Interviewer: What surface of the target does the binder cover?

Designer: The target is the Rho-binding antiterminator from Pseudoalteromonas, possibly just one domain of it. The binder, an 85-residue minibinder, lays its first and fourth helices over a helical patch and neighbouring strand residues, where exposed hydrophobic side chains mix with acidic ones. All structures and binding outcomes here are computed, not measured.

Interviewer: The target sequence is MTYLPIKCGDYDQLELYCMRANKVTITLDTQTLVGVAKTLENIKGEGEFLVLQEPTNKIIKIRLDKIKTISLA

The starting binder is SEELEKIKQAAKRVAQRRIRQAKEEGTAPEMVRMLEELLRRIDNMSRDELIRMLENIIRNAGDEELAIQLKKFLAILIEFLRGIN

Co-folded model of the target and the binder:
């Protein structure tokens, strides 16, 4: 099954979260993450990622196609 | 400034994504032309030059769905740029 790319409007909203340094709540298939949106990143051969800083200051990279929902925390 | 550079990098990512999608769909040729010019020049633009270029894109990039969505995002970028001292 072919993965469809994230819509451009949804991508733009992710950029805004990063520019505003918003703390966001992200749901994935099996878990919920909370952190500050830092930047978006294209990793060659891996895809497009949201870089999130958790409250512990740990950096997590989340592939955009894994995000079910994102909202302000 | 750090804020200007963050905005430039966001603009570059959005532009690259929009160009890729427009070329794959065979749509929005004026938007593509203008975004390619933006990418060529953005690293050396001042804040005021970038604002003027983004305003020009909003006025002239066409009325396809991809272009309309881009124009909304660019209007927000202009507000961020105007907030820089």
């Amino acid at each position: 099954m072919t993965y469809l790319p994230i819509k451009c409007g949804d991508y733009d909203q992710l950029e805004l979260y990063c520019m505003r340094a918003n703390k966001v709540t992200i749901t994935l298939d099996t878990q919920t993450l909370v952190g500050v949106a830092k930047t978006l990143e294209n990793i060659k051969g891996e895809g497009e990622f949201l870089v999130l800083q958790e409250p512990t200051n740990k950096i997590i990279k989340i592939r955009l196609d894994k995000i079910k929902t994102i909202s302000l925390a | 400034s750090e804020e200007l550079e963050k905005i430039k990098q966001a603009a570059k990512r959005v532009a690259q994504r929009r160009i890729r999608q427009a070329k794959e769909e065979g749509t929005a040729p004026e938007m593509v032309r203008m975004l390619e010019e933006l990418l060529r020049r953005i690293d050396n633009m001042s804040r005021d030059e970038l604002i003027r270029m983004l305003e020009n894109i909003i006025r002239n990039a066409g009325d396809e769905e991809l272009a309309i969505q881009l124009k909304k995002f660019l209007a927000i970028l202009i507000e961020f740029l105007r907030g820089i001292n």

Each mutant is built on the best design so far and compared with it. What do the binder changes R17→Y and F80→Y do together?

Designer: Predicted affinity is about the same, so neither is kept. In helix 1, R17 lies against target Y11 and forms a salt bridge with E48. Tyrosine trades that charge pairing for a hydrogen bond to the target's I6 backbone and contact with C8. In helix 4, Y80 keeps target M19 but loses target R20. Gains and losses may cancel.

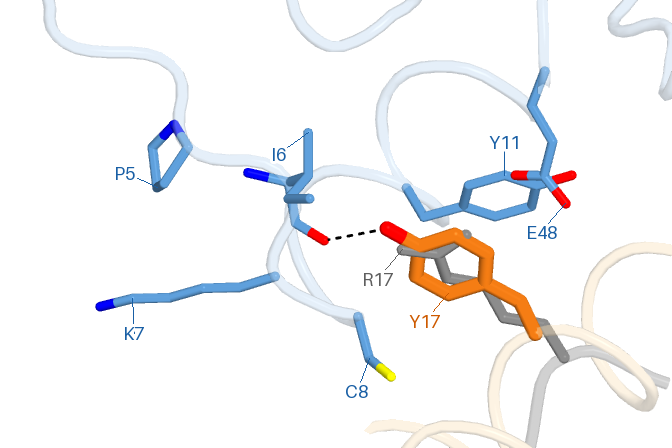
Binder change R17→Y near target I6, C8, Y11 and E48, with the old side chain gray, the new one orange and target residues blue. The close-ups each come from a single predicted structure, whose polar contacts are dashed; the discussion ignores those that don't recur across predictions.

Interviewer: What about R18→W, in helix 1?

Designer: Predicted affinity is lower. Arginine rests on target C8 and forms a salt bridge with D12. Tryptophan touches both and hydrogen-bonds to D12, but apparently this bulky, neutral ring does not make up for the charge pair.

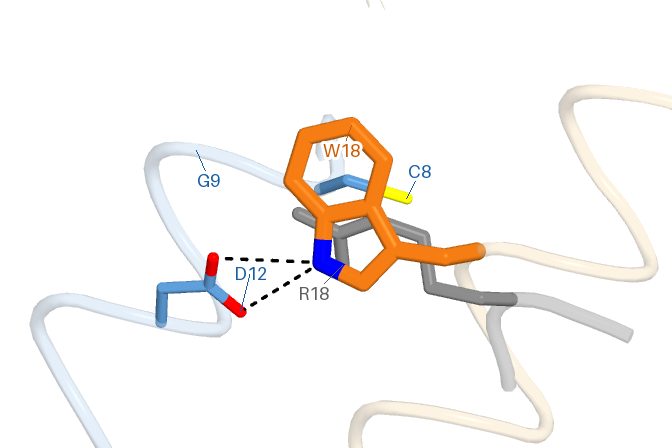
Binder change R18→W beside target C8, G9 and D12.

Interviewer: And F73→Y, in helix 4?

Designer: That lowers predicted affinity. Phenylalanine spans target D12, E15, L16 and M19, and tyrosine loses M19. Its added hydroxyl may be awkward to accommodate in this partly hydrophobic spot.

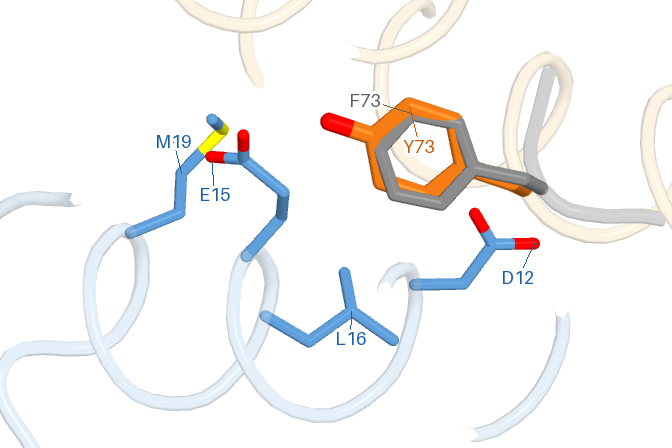
Binder change F73→Y among target D12, E15, L16 and M19.

Interviewer: How does Q69→E fare, also in helix 4?

Designer: Predicted affinity is essentially unchanged. Glutamine only grazes target C8, G9 and D12, and glutamate only D12, so there is probably little to lose. Binder V14 also slips off target Y11, with no evident cost.

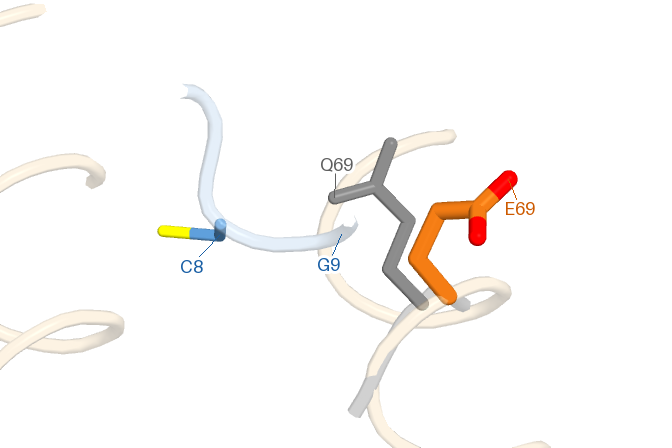
Binder change Q69→E near target C8 and G9.

Interviewer: What does R18→L do?

Designer: It gives lower predicted affinity. Leucine still meets target C8 but offers D12 no polar partner, so the missing salt bridge is a likely cause.

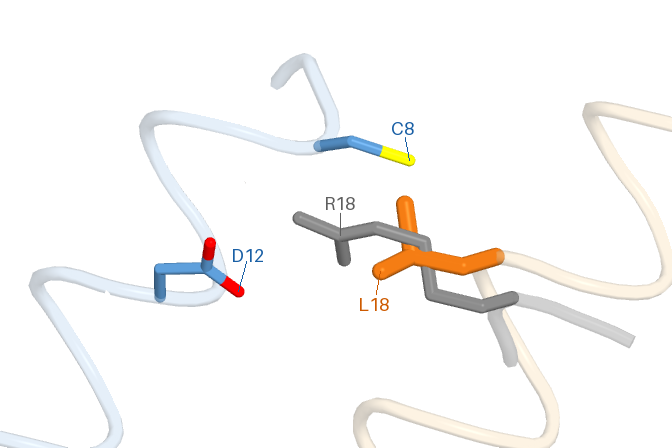
Binder change R18→L beside target C8 and D12.

Interviewer: And R13→F, in helix 1?

Designer: Predicted affinity is far lower. Arginine lays its long chain against target Y11 and L40 while its charged tip pairs with E15. Phenylalanine retains only L40, and binder V14 loses Y11 too. The site seems to need both reach and a partner for the acid.

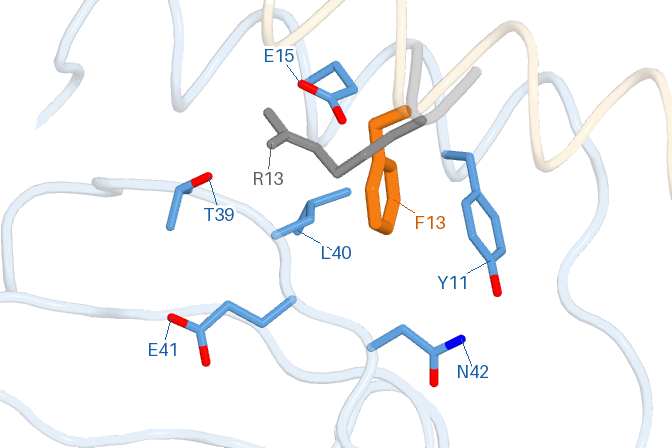
Binder change R13→F with target Y11, E15, T39 and L40.

Interviewer: What happens with R20→T and Q69→R together?

Designer: Predicted affinity holds about level. Binder R20, in helix 1, merely brushes target E48, and threonine makes no lasting contact. R69 skims target G9 and D12 without forming a salt bridge. Both positions look peripheral in this design.

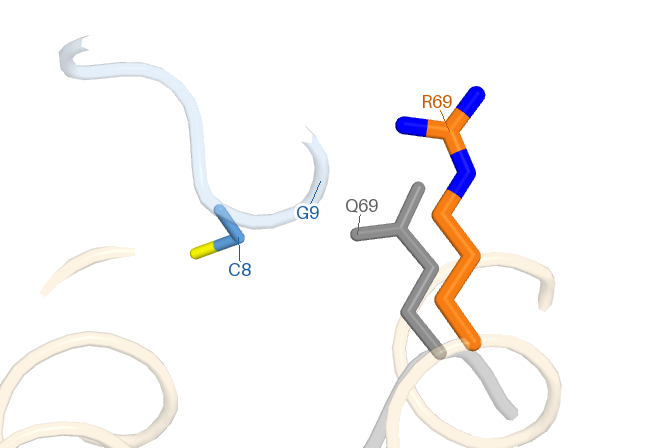
Binder change Q69→R near target C8 and G9.

Interviewer: How about R18→V with F80→R?

Designer: Predicted affinity is much lower, and the binder cannot be placed reliably, so the new contacts are unknown. Valine cannot form the salt bridge to target D12, and arginine puts a positive charge where phenylalanine meets target M19 and R20. Either could hurt.

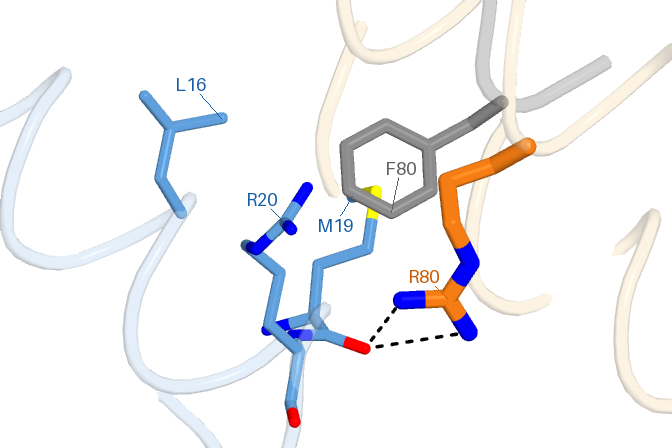
Binder change F80→R with target L16, M19 and R20.

Interviewer: And Q69→H with F80→L?

Designer: This mutant has lower predicted affinity. H69 makes only glancing contact with target D12, while L80 keeps target M19 and loses target R20. Y80 loses that contact too, in a mutant that holds level, so the contacts don't settle the cause.

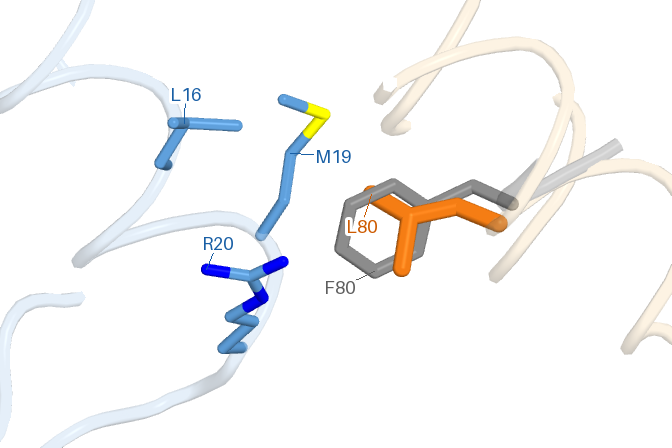
Binder change F80→L with target L16, M19 and R20.

Interviewer: What does R13→H give?

Designer: Lower predicted affinity. Histidine still touches target L40, but it loses Y11 and replaces the salt bridge to E15 with a hydrogen bond. Shorter and mostly uncharged, it seems to do only part of arginine's job.

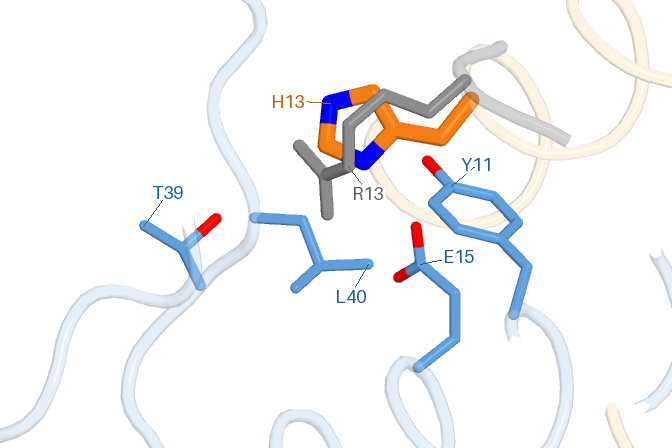
Binder change R13→H with target Y11, E15, T39 and L40.

Interviewer: What about A10→H in helix 1 with I76→L in helix 4?

Designer: Predicted affinity comes out lower. Alanine hardly reaches target E15 and M19, whereas histidine hydrogen-bonds to E15 and presses against it, target C18 and M19. L76 meets target L16 as isoleucine does. Elsewhere, binder R13 lies closer against E15 and V14 loses target Y11. The interface gains contacts overall, which leaves the drop unexplained.

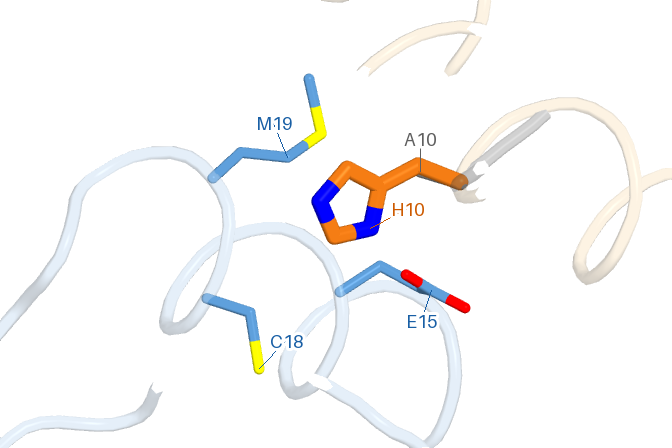
Binder change A10→H beside target E15, C18 and M19.

Interviewer: And R17→H with R18→Y?

Designer: Predicted affinity is higher, and this becomes the best design so far, with both changes carried forward. Each arginine's salt bridge gives way to a hydrogen bond, H17 to target E48 and Y18 to target D12. H17 also keeps target Y11 and adds I6, Y18 lies against C8 and D12, and binder Q21 gains a hydrogen bond to the C8 backbone.

The rings may fit this surface more snugly while still satisfying its acids. But W18 makes similar contacts and loses ground, so those contacts alone aren't sufficient, and neither change can be credited separately.

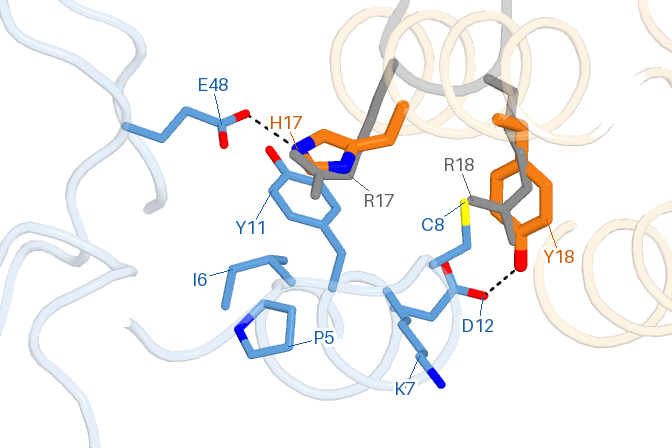
Binder changes R17→H and R18→Y with target I6, C8, Y11, D12 and E48.

Interviewer: From there, what do L66→W and Q69→N do, both in helix 4?

Designer: They make predicted affinity far lower. In the best design so far, L66 and Q69 both rest on target C8. Tryptophan finds no stable contact, and the shorter asparagine only brushes target G9 and D12. Binder Q21 loses its hydrogen bond to the C8 backbone, although H17 gains one to the target's I6 backbone. A looser hold around C8 is a plausible cause.

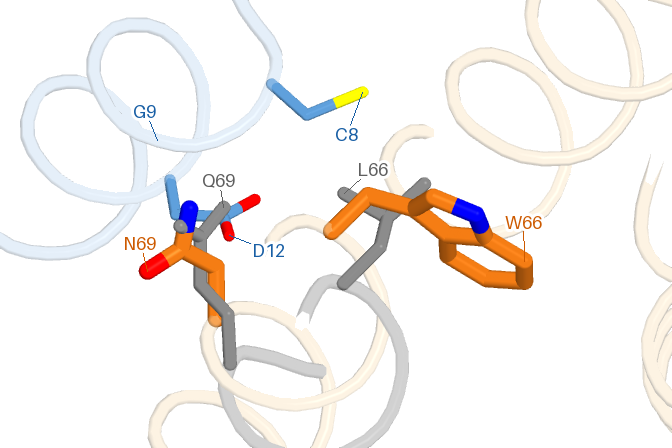
Binder changes L66→W and Q69→N near target C8, G9 and D12.

Interviewer: How does R13→K with F80→V turn out?

Designer: Predicted affinity is lower here. Lysine preserves the contact with target Y11 and the salt bridge to E15, and swaps packing against L40 for hydrogen bonds to its backbone and to T39. The small valine leaves target M19 and R20, though binder A10 now touches M19. Lost hydrophobic contact at either position could be responsible.

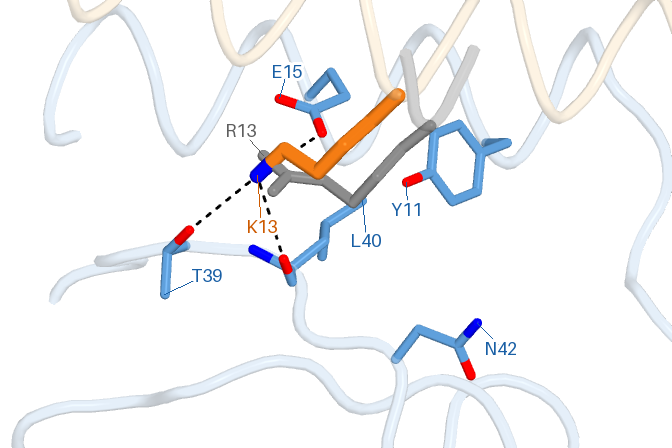
Binder change R13→K with target Y11, E15, T39 and L40.

Interviewer: What about Q69→L?

Designer: Predicted affinity is higher, so L69 is kept and this is now the best design so far. Glutamine touches target C8, while leucine covers both C8 and G9. Glycine has no side chain, so a compact nonpolar group can probably settle close to the target's helix without burying a polar amide. With just one change, the credit is leucine's.

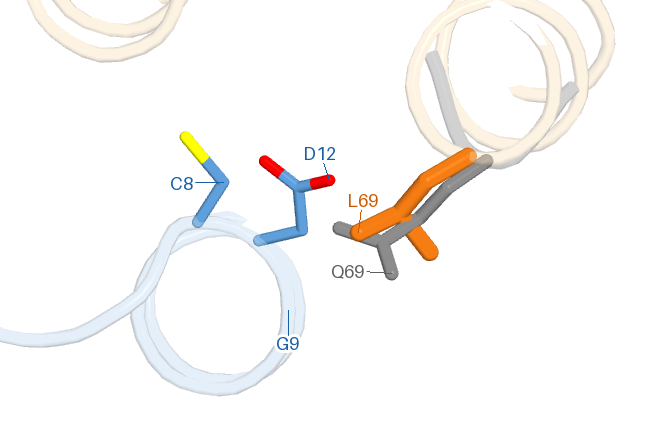
Binder change Q69→L beside target C8, G9 and D12.

Interviewer: And Q21→R in helix 1 with L69→F?

Designer: Predicted affinity falls sharply. R21 still touches target C8 but lacks glutamine's hydrogen bond to its backbone, and F69 keeps only G9. Binder R13, H17 and R20 also lose contact with target Y11, I6 and P5, respectively. The larger side chains may push helix 1 out of position, though their effects can't be separated.

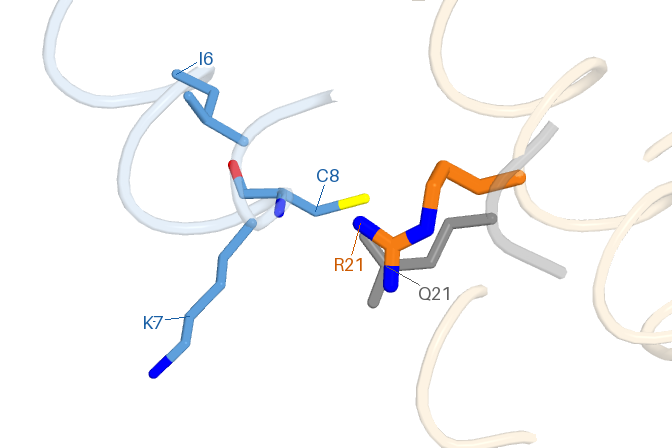
Binder change Q21→R near target I6, K7 and C8.

Interviewer: What does F73→M do?

Designer: Predicted affinity stays about the same, so F73 remains. Methionine keeps target D12 and L16 but gives up E15. Binder H17 gains a hydrogen bond to the target's I6 backbone, while V14 loses target Y11. A flexible hydrophobic chain can apparently stand in for the ring.

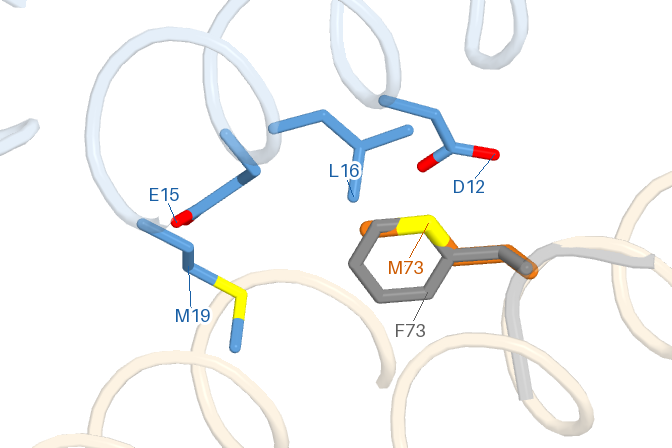
Binder change F73→M among target D12, E15, L16 and M19.

Interviewer: Which design is best overall?

Designer: The one carrying R17→H, R18→Y and Q69→L. Its predicted affinity is far higher than the starting binder's, and its interface is modelled with confidence.

Its sequence is SEELEKIKQAAKRVAQHYIRQAKEEGTAPEMVRMLEELLRRIDNMSRDELIRMLENIIRNAGDEELAILLKKFLAILIEFLRGIN

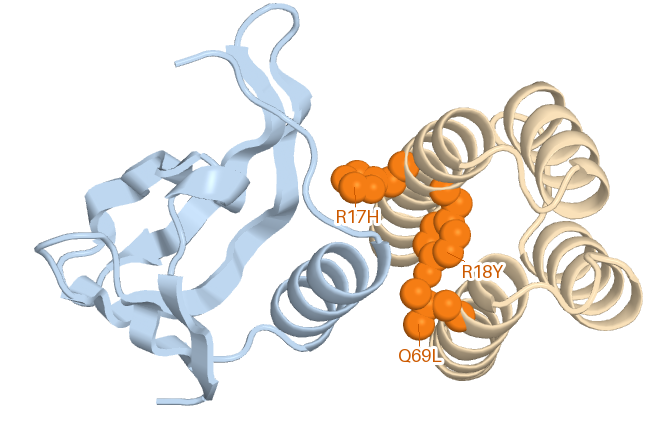
The whole final complex, with the target pale blue, the binder pale orange and side chains that differ from the start as orange spheres.

Interviewer: So what does this target want from a binder?

Designer: On helix 1, the predictions favor side chains that combine packing with a polar bond. That means R13 against target Y11, L40 and E15, and H17 with Y18, as a pair, engaging target E48 and D12. Binder V14 adds nonpolar contact with Y11, and Q21 hydrogen-bonds to the target's C8 backbone.

On helix 4, they favor hydrophobic side chains: L66 and L69 over target C8 and G9, phenylalanine or methionine at 73 alongside I76 on target L16, and L77 and F80 on target M19.

They argue against rings at binder position 13, leucine or tryptophan alone at 18, and tyrosine at 73. More tentatively, since these changes come in pairs, they disfavor bulkier residues at 21, 66 and 69, and smaller or charged ones at 80. Extra contacts alone do not guarantee higher predicted affinity.